Researcher: One arginine stands out on this target's surface, because two glutamates of the starting binder reach for it. The target is heavy metal-dependent transcription regulator 2, from Pseudomonadota. These are the sequences we start from.

Target: MNIGEAASVSGVSTKMIRHYEGLALLPQVSRTSSGYRQYSDKDVSRLRFIRHGRDLGFSLDRISELLDLWQNRERSSRQVKALAQAHIVELDEKLKELQEMKAALEHLMHNCNGDDRPDCPIIESLASEAAVRDGANNAHARKTLPDKRRKPAR
Starting binder: MTPYERLIQRLFDGFMAGRLTRADVARILREEGEAAPSPLEFFRRARDATQAALDAYDGELTEPVLLFFEFAFGYSRDLIDEAERALAQ

The two are predicted to dock like this:
Amino acid sequence: MNIGEAASVSGVSTKMIRHYEGLALLPQVSRTSSGYRQYSDKDVSRLRFIRHGRDLGFSLDRISELLDLWQNRERSSRQVKALAQAHIVELDEKLKELQEMKAALEHLMHNCNGDDRPDCPIIESLASEAAVRDGANNAHARKTLPDKRRKPAR
Amino acid sequence: MTPYERLIQRLFDGFMAGRLTRADVARILREEGEAAPSPLEFFRRARDATQAALDAYDGELTEPVLLFFEFAFGYSRDLIDEAERALAQ
């Protein structure tokens, strides 16, 4: 089938199909006697595999490893499971980091609401000399701080 | 730009800025299409607008850019399939 047909049945856009070919994720797409690219059912299966792997959050480098394992008849399911487990660990680490960031902001918001603080206590915390690069935070804080007085529940 | 191209541009900008998650993109596409006079036509136009935006994109294909276009195109195509099945019933 042509590239338009392959895009339609795989759910991968024509530009993405060519991008994946350039990354060697689609080895040896056949050509017609006229020289036009012809995508096989195996090529479409690979495109769907790539799409599903992307939906699960795998990088294209990881997908390349998974495709290599899929093609290797001597691979074990142990190797595939190990790659999936490593990805789960990476996702767990990101979740913990996001939860910690959320908790830190919630704590700053509570302190801001309970105190008679300057215009932006959250920005003052981020500008702390102990943990951050002062130049970047100070420049950003000046650029984004409105000159406004807060009125606690008066 | 068409209304569909403006929608895809807003979704792209929001996704790249971190204001929209992948789930937000999915929800907005589905909600806008289901509210349209023809959901099937809406989803086809959204797919085509996504393709056009990717074709016109002249920046580096970084991971977030790839993730947006991969998802927006694929999900629009899934919504087309859903709408076609619904009409066949």

Modeller: That arginine is the target's Arg54, and the binder's Glu63 and Glu70 both form salt bridges with it. Nearby, the binder's Asp78 pairs with the target's Arg51, and its Arg22 with the target's Asp55. Between these charges, the binder's Phe73 lies against the target's Gly11, Val12 and Ser13, while Leu54 and Leu66 cover Met16. The poses and the binding outcomes we discuss are all computed, so experiments might tell a different story.

Researcher: Take the binder's Asp78, in helix 4, with its salt bridge to the target's Arg51. Is the D78E variant a gain or a loss for binding?

Modeller: Seemingly a loss, and the predictions make it a large one. The starting design stays the current lead. No trustworthy pose emerges for Glu78, so its contacts can't be read. The charge is unchanged, so the longer side chain is the likely problem.

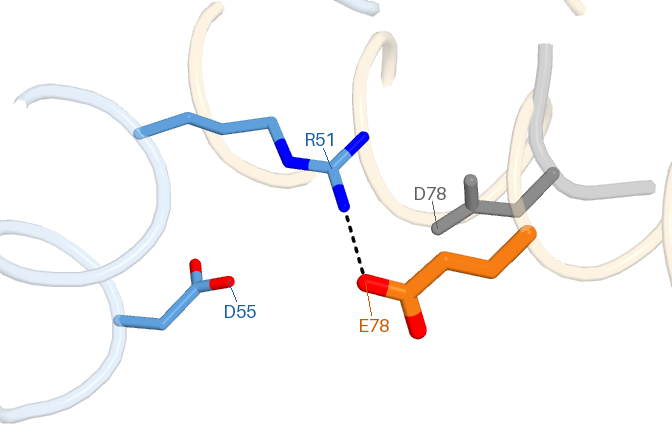
D78E on the binder, with the target's Arg51 and Asp55; the old side chain is gray, the new one orange and the target's residues blue. Each close-up shows one of several predicted models, with close polar atoms joined by dashes; the text goes by what most predictions agree on, which may be fewer bonds.

Researcher: Gly74, also in helix 4, has no side chain, but its backbone hydrogen-bonds to the target's Arg51. Might the G74S variant be expected to bind the target more poorly?

Modeller: Yes, poorer binding is expected, so the lead is unchanged. The model doesn't commit to a position for Ser74. Perhaps even a small side chain crowds a spot where the backbone itself meets the target.

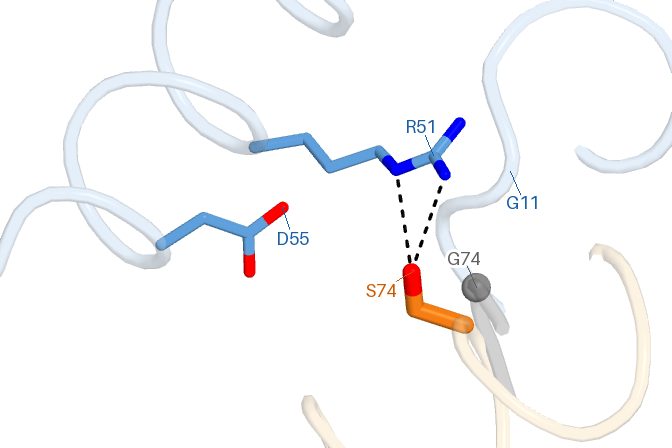
G74S on the binder, with the target's Gly11, Arg51 and Asp55.

Researcher: Next is Phe73, which rests on the target's Gly11, Val12 and Ser13. Does F73W leave the target bound more firmly than the current lead does?

Modeller: Yes, more firmly, according to the predictions, and F73W becomes the current lead. Trp73 keeps those three contacts and adds the target's Ala7, while the binder's Tyr57 loses its backbone hydrogen bond to the target's Lys15. The larger aromatic surface may help, though the contacts alone don't prove it.

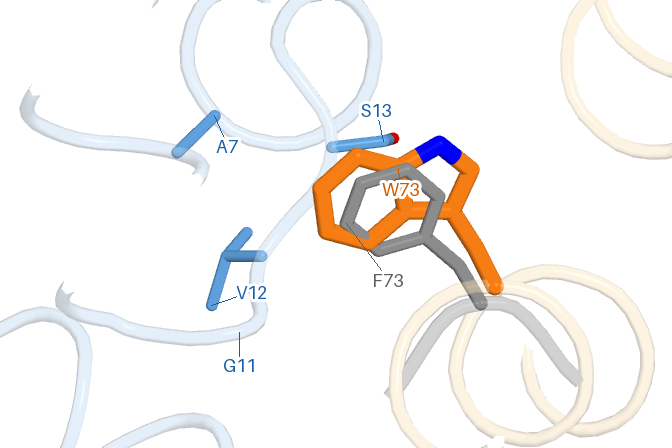
F73W on the binder, with the target's Ala7, Gly11, Val12 and Ser13.

Researcher: Now one of the two glutamates, Glu63, which pairs with the target's Arg54. Will E63K let the binder engage the target more strongly?

Modeller: No, far less strongly, the model suggests, and the Trp73 design remains the lead. Lys63 has no reliable pose. The substitution swaps an attraction for a repulsion, since lysine and Arg54 are both positive, and that probably accounts for the drop.

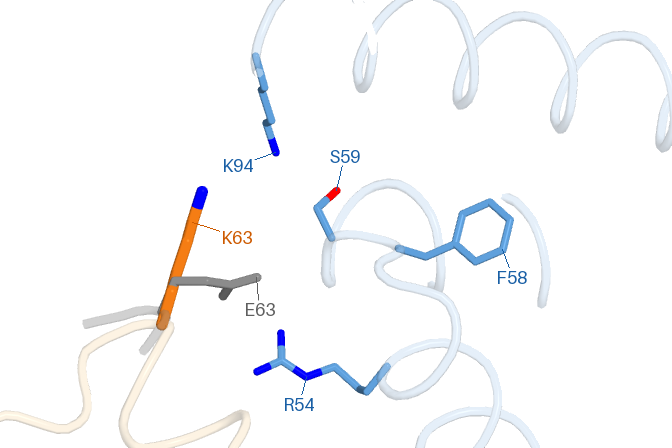
E63K on the binder, with the target's Arg54, Phe58, Ser59 and Lys94.

Researcher: Back to position 73, where Trp73 now covers the target's Ala7, Gly11, Val12 and Ser13. Is the W73R variant a gain or a loss?

Modeller: A loss, by prediction, and a heavy one; the lead stands. The complex is no longer placed with confidence. Arginine brings charge and gives up the aromatic ring, which likely suits this mostly uncharged patch badly.

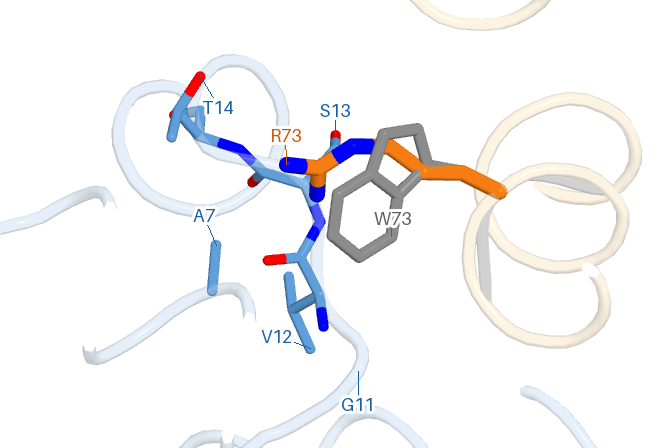
W73R on the binder, laid onto the earlier design's pose, with the target's Ala7, Gly11, Val12, Ser13 and Thr14.

Researcher: Asp78 still holds its salt bridge to the target's Arg51. Might the D78T variant be expected to bind more poorly?

Modeller: Yes, much poorer binding is expected, and the lead is kept. Where Thr78 would sit is unclear. Threonine is compact but uncharged, so it can't replace the salt bridge, which is the probable reason.

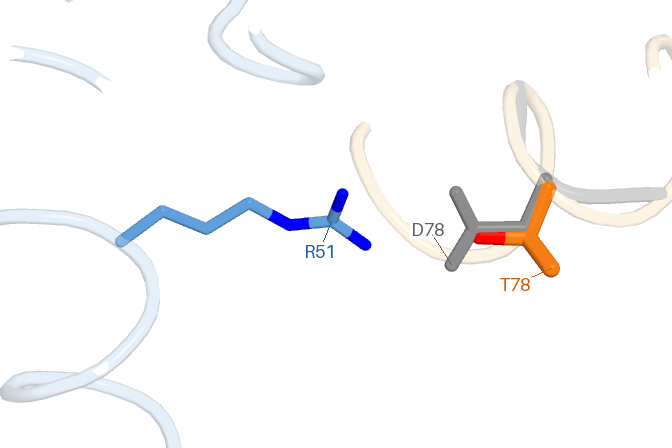
D78T on the binder, laid onto the earlier design's pose, with the target's Arg51.

Researcher: Leu66, in helix 4, lies against the target's Met16 and His19. Does L66Y hold the target more firmly than the current lead?

Modeller: No, far less firmly, as modelled, so Leu66 stays. The variant yields no dependable pose. Tyrosine is bulkier and more polar than leucine, and this spot may have no room for it.

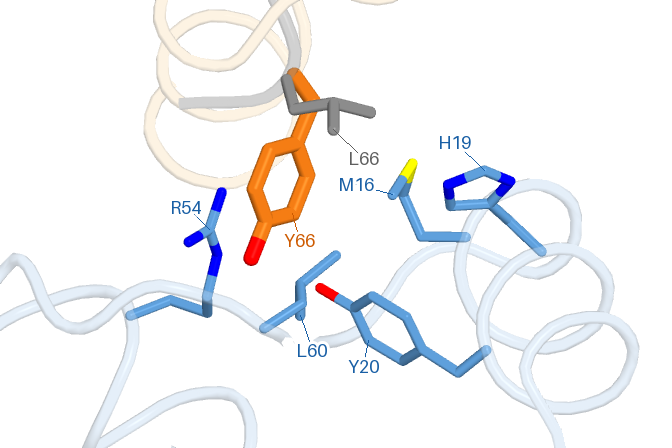
L66Y on the binder, laid onto the earlier design's pose, with the target's Met16, His19, Tyr20, Arg54 and Leu60.

Researcher: Arg77's side chain hydrogen-bonds to the backbone of the target's Ser8 and rests on Gly11, yet it sits close to the target's Arg51, a like charge. Will R77W let the binder engage the target more strongly?

Modeller: No, much less strongly, in the predictions, and the lead is unaltered. Trp77 can't be placed with any certainty. Removing the like charge evidently isn't enough here; the bulk of tryptophan is a plausible culprit.

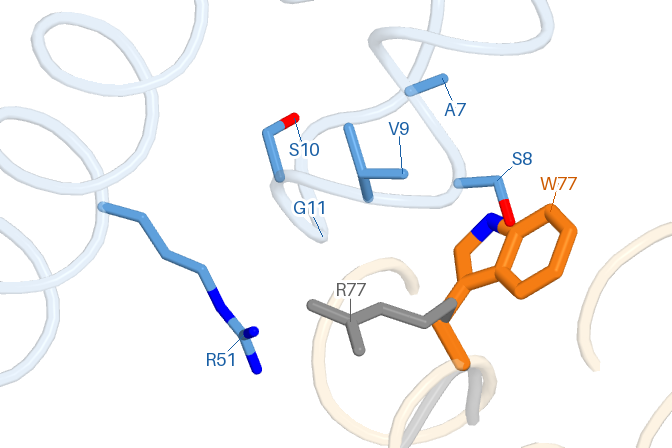
R77W on the binder, laid onto the earlier design's pose, with the target's Ala7, Ser8, Val9, Ser10, Gly11 and Arg51.

Researcher: The binder has its own Asp55, in helix 3, which only grazes the target's Lys15. Is the D55K variant a gain or a loss?

Modeller: Seemingly a loss, with a large predicted drop, so the lead holds. No believable pose comes back for Lys55. A positive side chain now faces the target's positive Lys15, and repulsion is a reasonable guess at the cause.

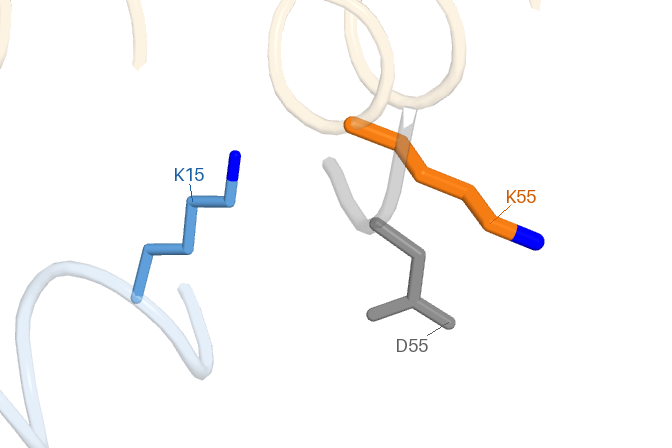
D55K on the binder, with the target's Lys15.

Researcher: One residue earlier is Leu54. Its backbone hydrogen-bonds to the target's Lys15, and its side chain covers Lys15 and Met16. Might the L54F variant be expected to bind more poorly?

Modeller: No; it is predicted to bind better, and L54F joins F73W in the current lead. Phe54 keeps the same backbone hydrogen bond and the same two neighbors. The contacts therefore don't explain the gain, though phenylalanine's larger surface may contribute.

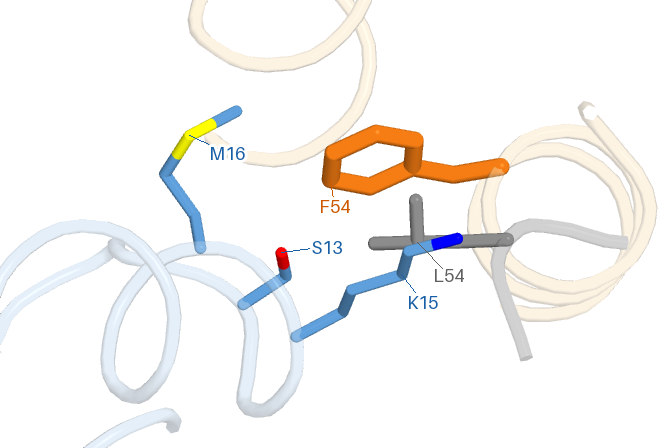
L54F on the binder, with the target's Ser13, Lys15 and Met16.

Researcher: Ala17, in helix 1, has no steady contact with the target. Does A17G leave the target bound more firmly than the current lead does?

Modeller: No, about as firmly, by the model's estimate, so Ala17 is retained. Gly17 just brushes the target's Lys148, and the binder's Leu61 no longer rests on the target's His19. A position this far from the main contacts probably matters little to binding.

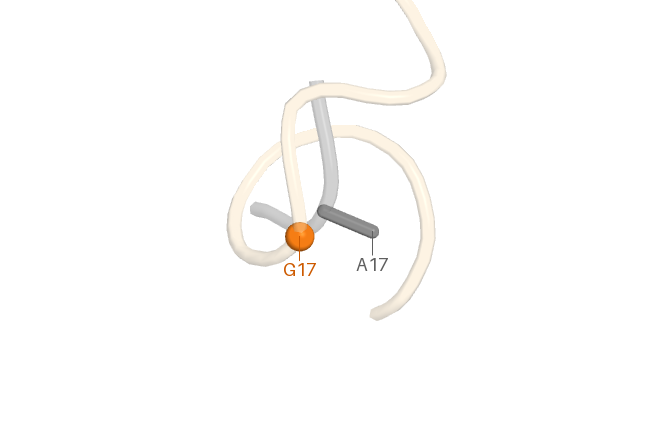
A17G on the binder, with no target residue close enough to be drawn.

Researcher: Position 73 once more, with Trp73 against the target's Ala7, Gly11, Val12 and Ser13. Will W73N let the binder engage the target more strongly?

Modeller: No, far less strongly, the predictions indicate, and Trp73 stays in the lead. Here the new contact is visible: Asn73's side chain hydrogen-bonds to the backbone of the target's Gly11. That one polar contact apparently doesn't make up for the lost aromatic surface.

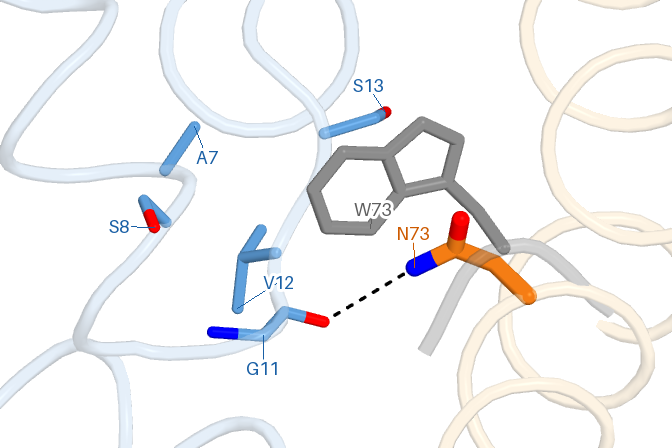
W73N on the binder, with the target's Ala7, Ser8, Gly11, Val12 and Ser13.

Researcher: Arg77 still hydrogen-bonds to the backbone of the target's Ser8, with the target's Arg51 close by. Is the R77Q variant a gain or a loss?

Modeller: Seemingly neither; the model calls it a wash, and the lead keeps Arg77. Gln77 makes only slight contact with the target's Ser8 and Gly11, and the binder's Leu61 again drops its contact with His19. Losing the hydrogen bond may be offset by losing the like charge near Arg51.

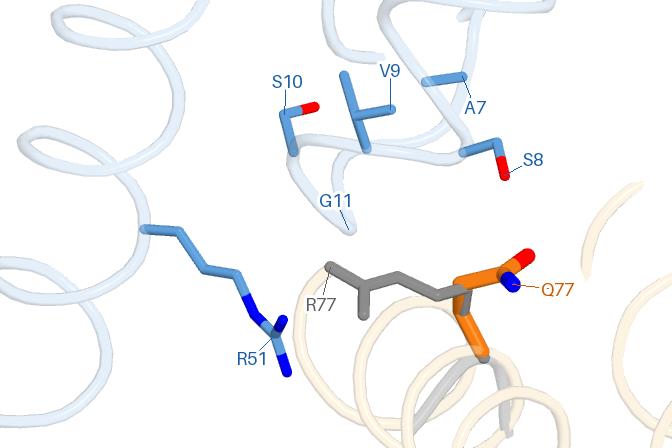
R77Q on the binder, with the target's Ala7, Ser8, Val9, Ser10, Gly11 and Arg51.

Researcher: Leu67, in helix 4, hardly meets the target, with only a light touch on Arg54. Might the L67G variant be expected to bind more poorly?

Modeller: Yes, much poorer binding is expected, and the lead stays put. Gly67 touches Arg54 just as lightly, while the binder's Arg22 loses its hydrogen bond to the backbone of the target's Asp55. The direct contact at 67 doesn't explain so large a drop. Glycine tends to loosen helices, so the binder's own fold may be what suffers.

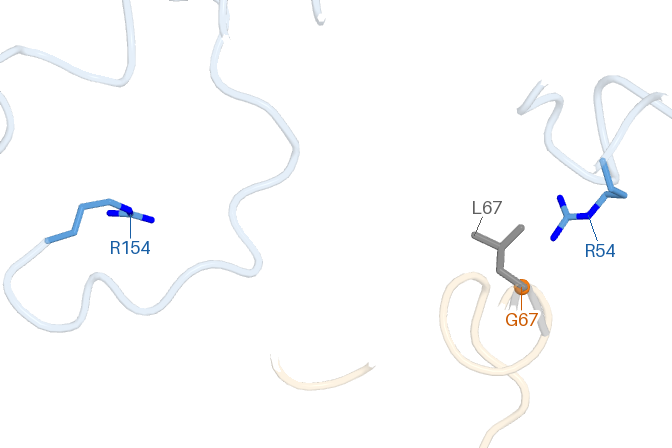
L67G on the binder, with the target's Arg54 and Arg154.

Researcher: Trp73 still covers the target's Ala7, Gly11, Val12 and Ser13. Does W73Y hold the target more firmly than the current lead?

Modeller: Yes, more firmly, as predicted, and the current lead now carries Tyr73 with Phe54. Tyr73 keeps Gly11, Val12 and Ser13 but gives up Ala7, so reaching Ala7 can't be essential. Elsewhere, the binder's Gln51 gains a hydrogen bond to the backbone of the target's Thr14, and Tyr57's backbone bonds to Lys15 again. Those gains may be part of the reason.

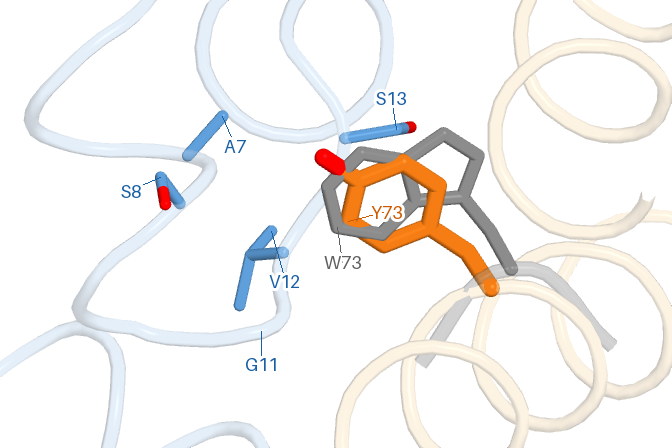
W73Y on the binder, with the target's Ala7, Ser8, Gly11, Val12 and Ser13.

Researcher: Glu63 keeps its salt bridge to the target's Arg54. Will E63Q let the binder engage the target more strongly?

Modeller: No, less strongly, by prediction, so Glu63 remains. Gln63 makes only faint contact with Arg54. Glutamine is close to glutamate in size but has no charge, so the missing salt bridge is the likely cause.

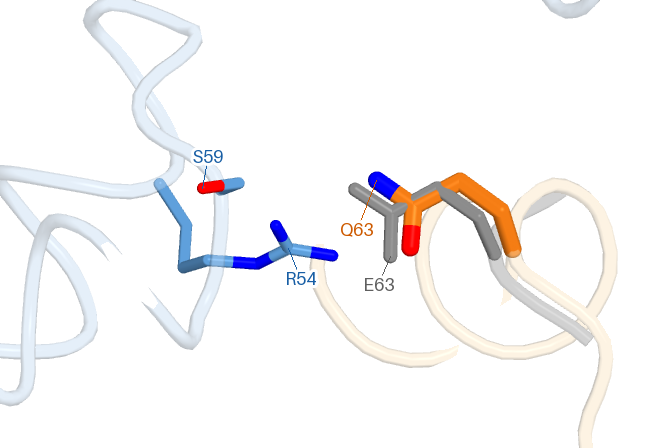
E63Q on the binder, with the target's Arg54 and Ser59.

Researcher: Gly74's backbone still hydrogen-bonds to the target's Arg51. Is the G74D variant a gain or a loss?

Modeller: Seemingly a loss, and a large one in the model's view; the lead doesn't change. Asp74 gets no secure placement. A negative charge near Arg51 might sound helpful, but it doesn't rescue the variant, which fits the idea that a side chain is unwelcome here.

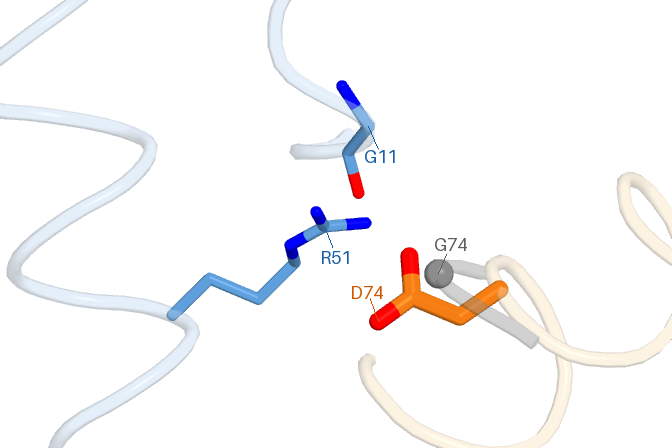
G74D on the binder, with the target's Gly11 and Arg51.

Researcher: Which design is the overall best, and how does it compare with the start?

Modeller: It is the lead with L54F and, at position 73, tyrosine in place of the original phenylalanine. It is predicted to bind far better than the starting design, and its modelled interface is confident.

Final binder: MTPYERLIQRLFDGFMAGRLTRADVARILREEGEAAPSPLEFFRRARDATQAAFDAYDGELTEPVLLFFEFAYGYSRDLIDEAERALAQ

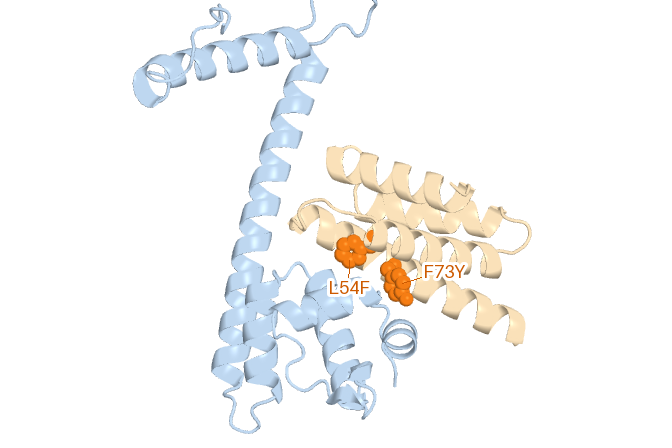
The whole final complex, with the target pale blue, the binder pale orange and the side chains that differ from the start shown as orange spheres.

Researcher: What does this target want from a binder?

Modeller: The predictions favor acids opposite its arginines. Position 63 needs a negative charge for Arg54: neutral glutamine is worse, and lysine far worse. Position 78 favors the short acid aspartate for Arg51, as both longer glutamate and uncharged threonine fall far behind. Glu70 also pairs with Arg54, and Arg22 with the target's Asp55, but neither is tested.

Position 73 wants an aromatic side chain against Gly11, Val12 and Ser13. Tryptophan improves on phenylalanine, and tyrosine on tryptophan, while arginine and asparagine do badly. Over Lys15 and Met16, position 54 favors phenylalanine over leucine. Position 66 favors leucine over tyrosine beside Met16 and His19.

Position 74 is best left as glycine, since serine and aspartate both lose ground. Position 77 tolerates glutamine as well as arginine, but not tryptophan. Avoid lysine at position 55, near the target's Lys15, and glycine at position 67, even though Leu67 hardly meets the target. Position 17 seems indifferent to a change from alanine to glycine.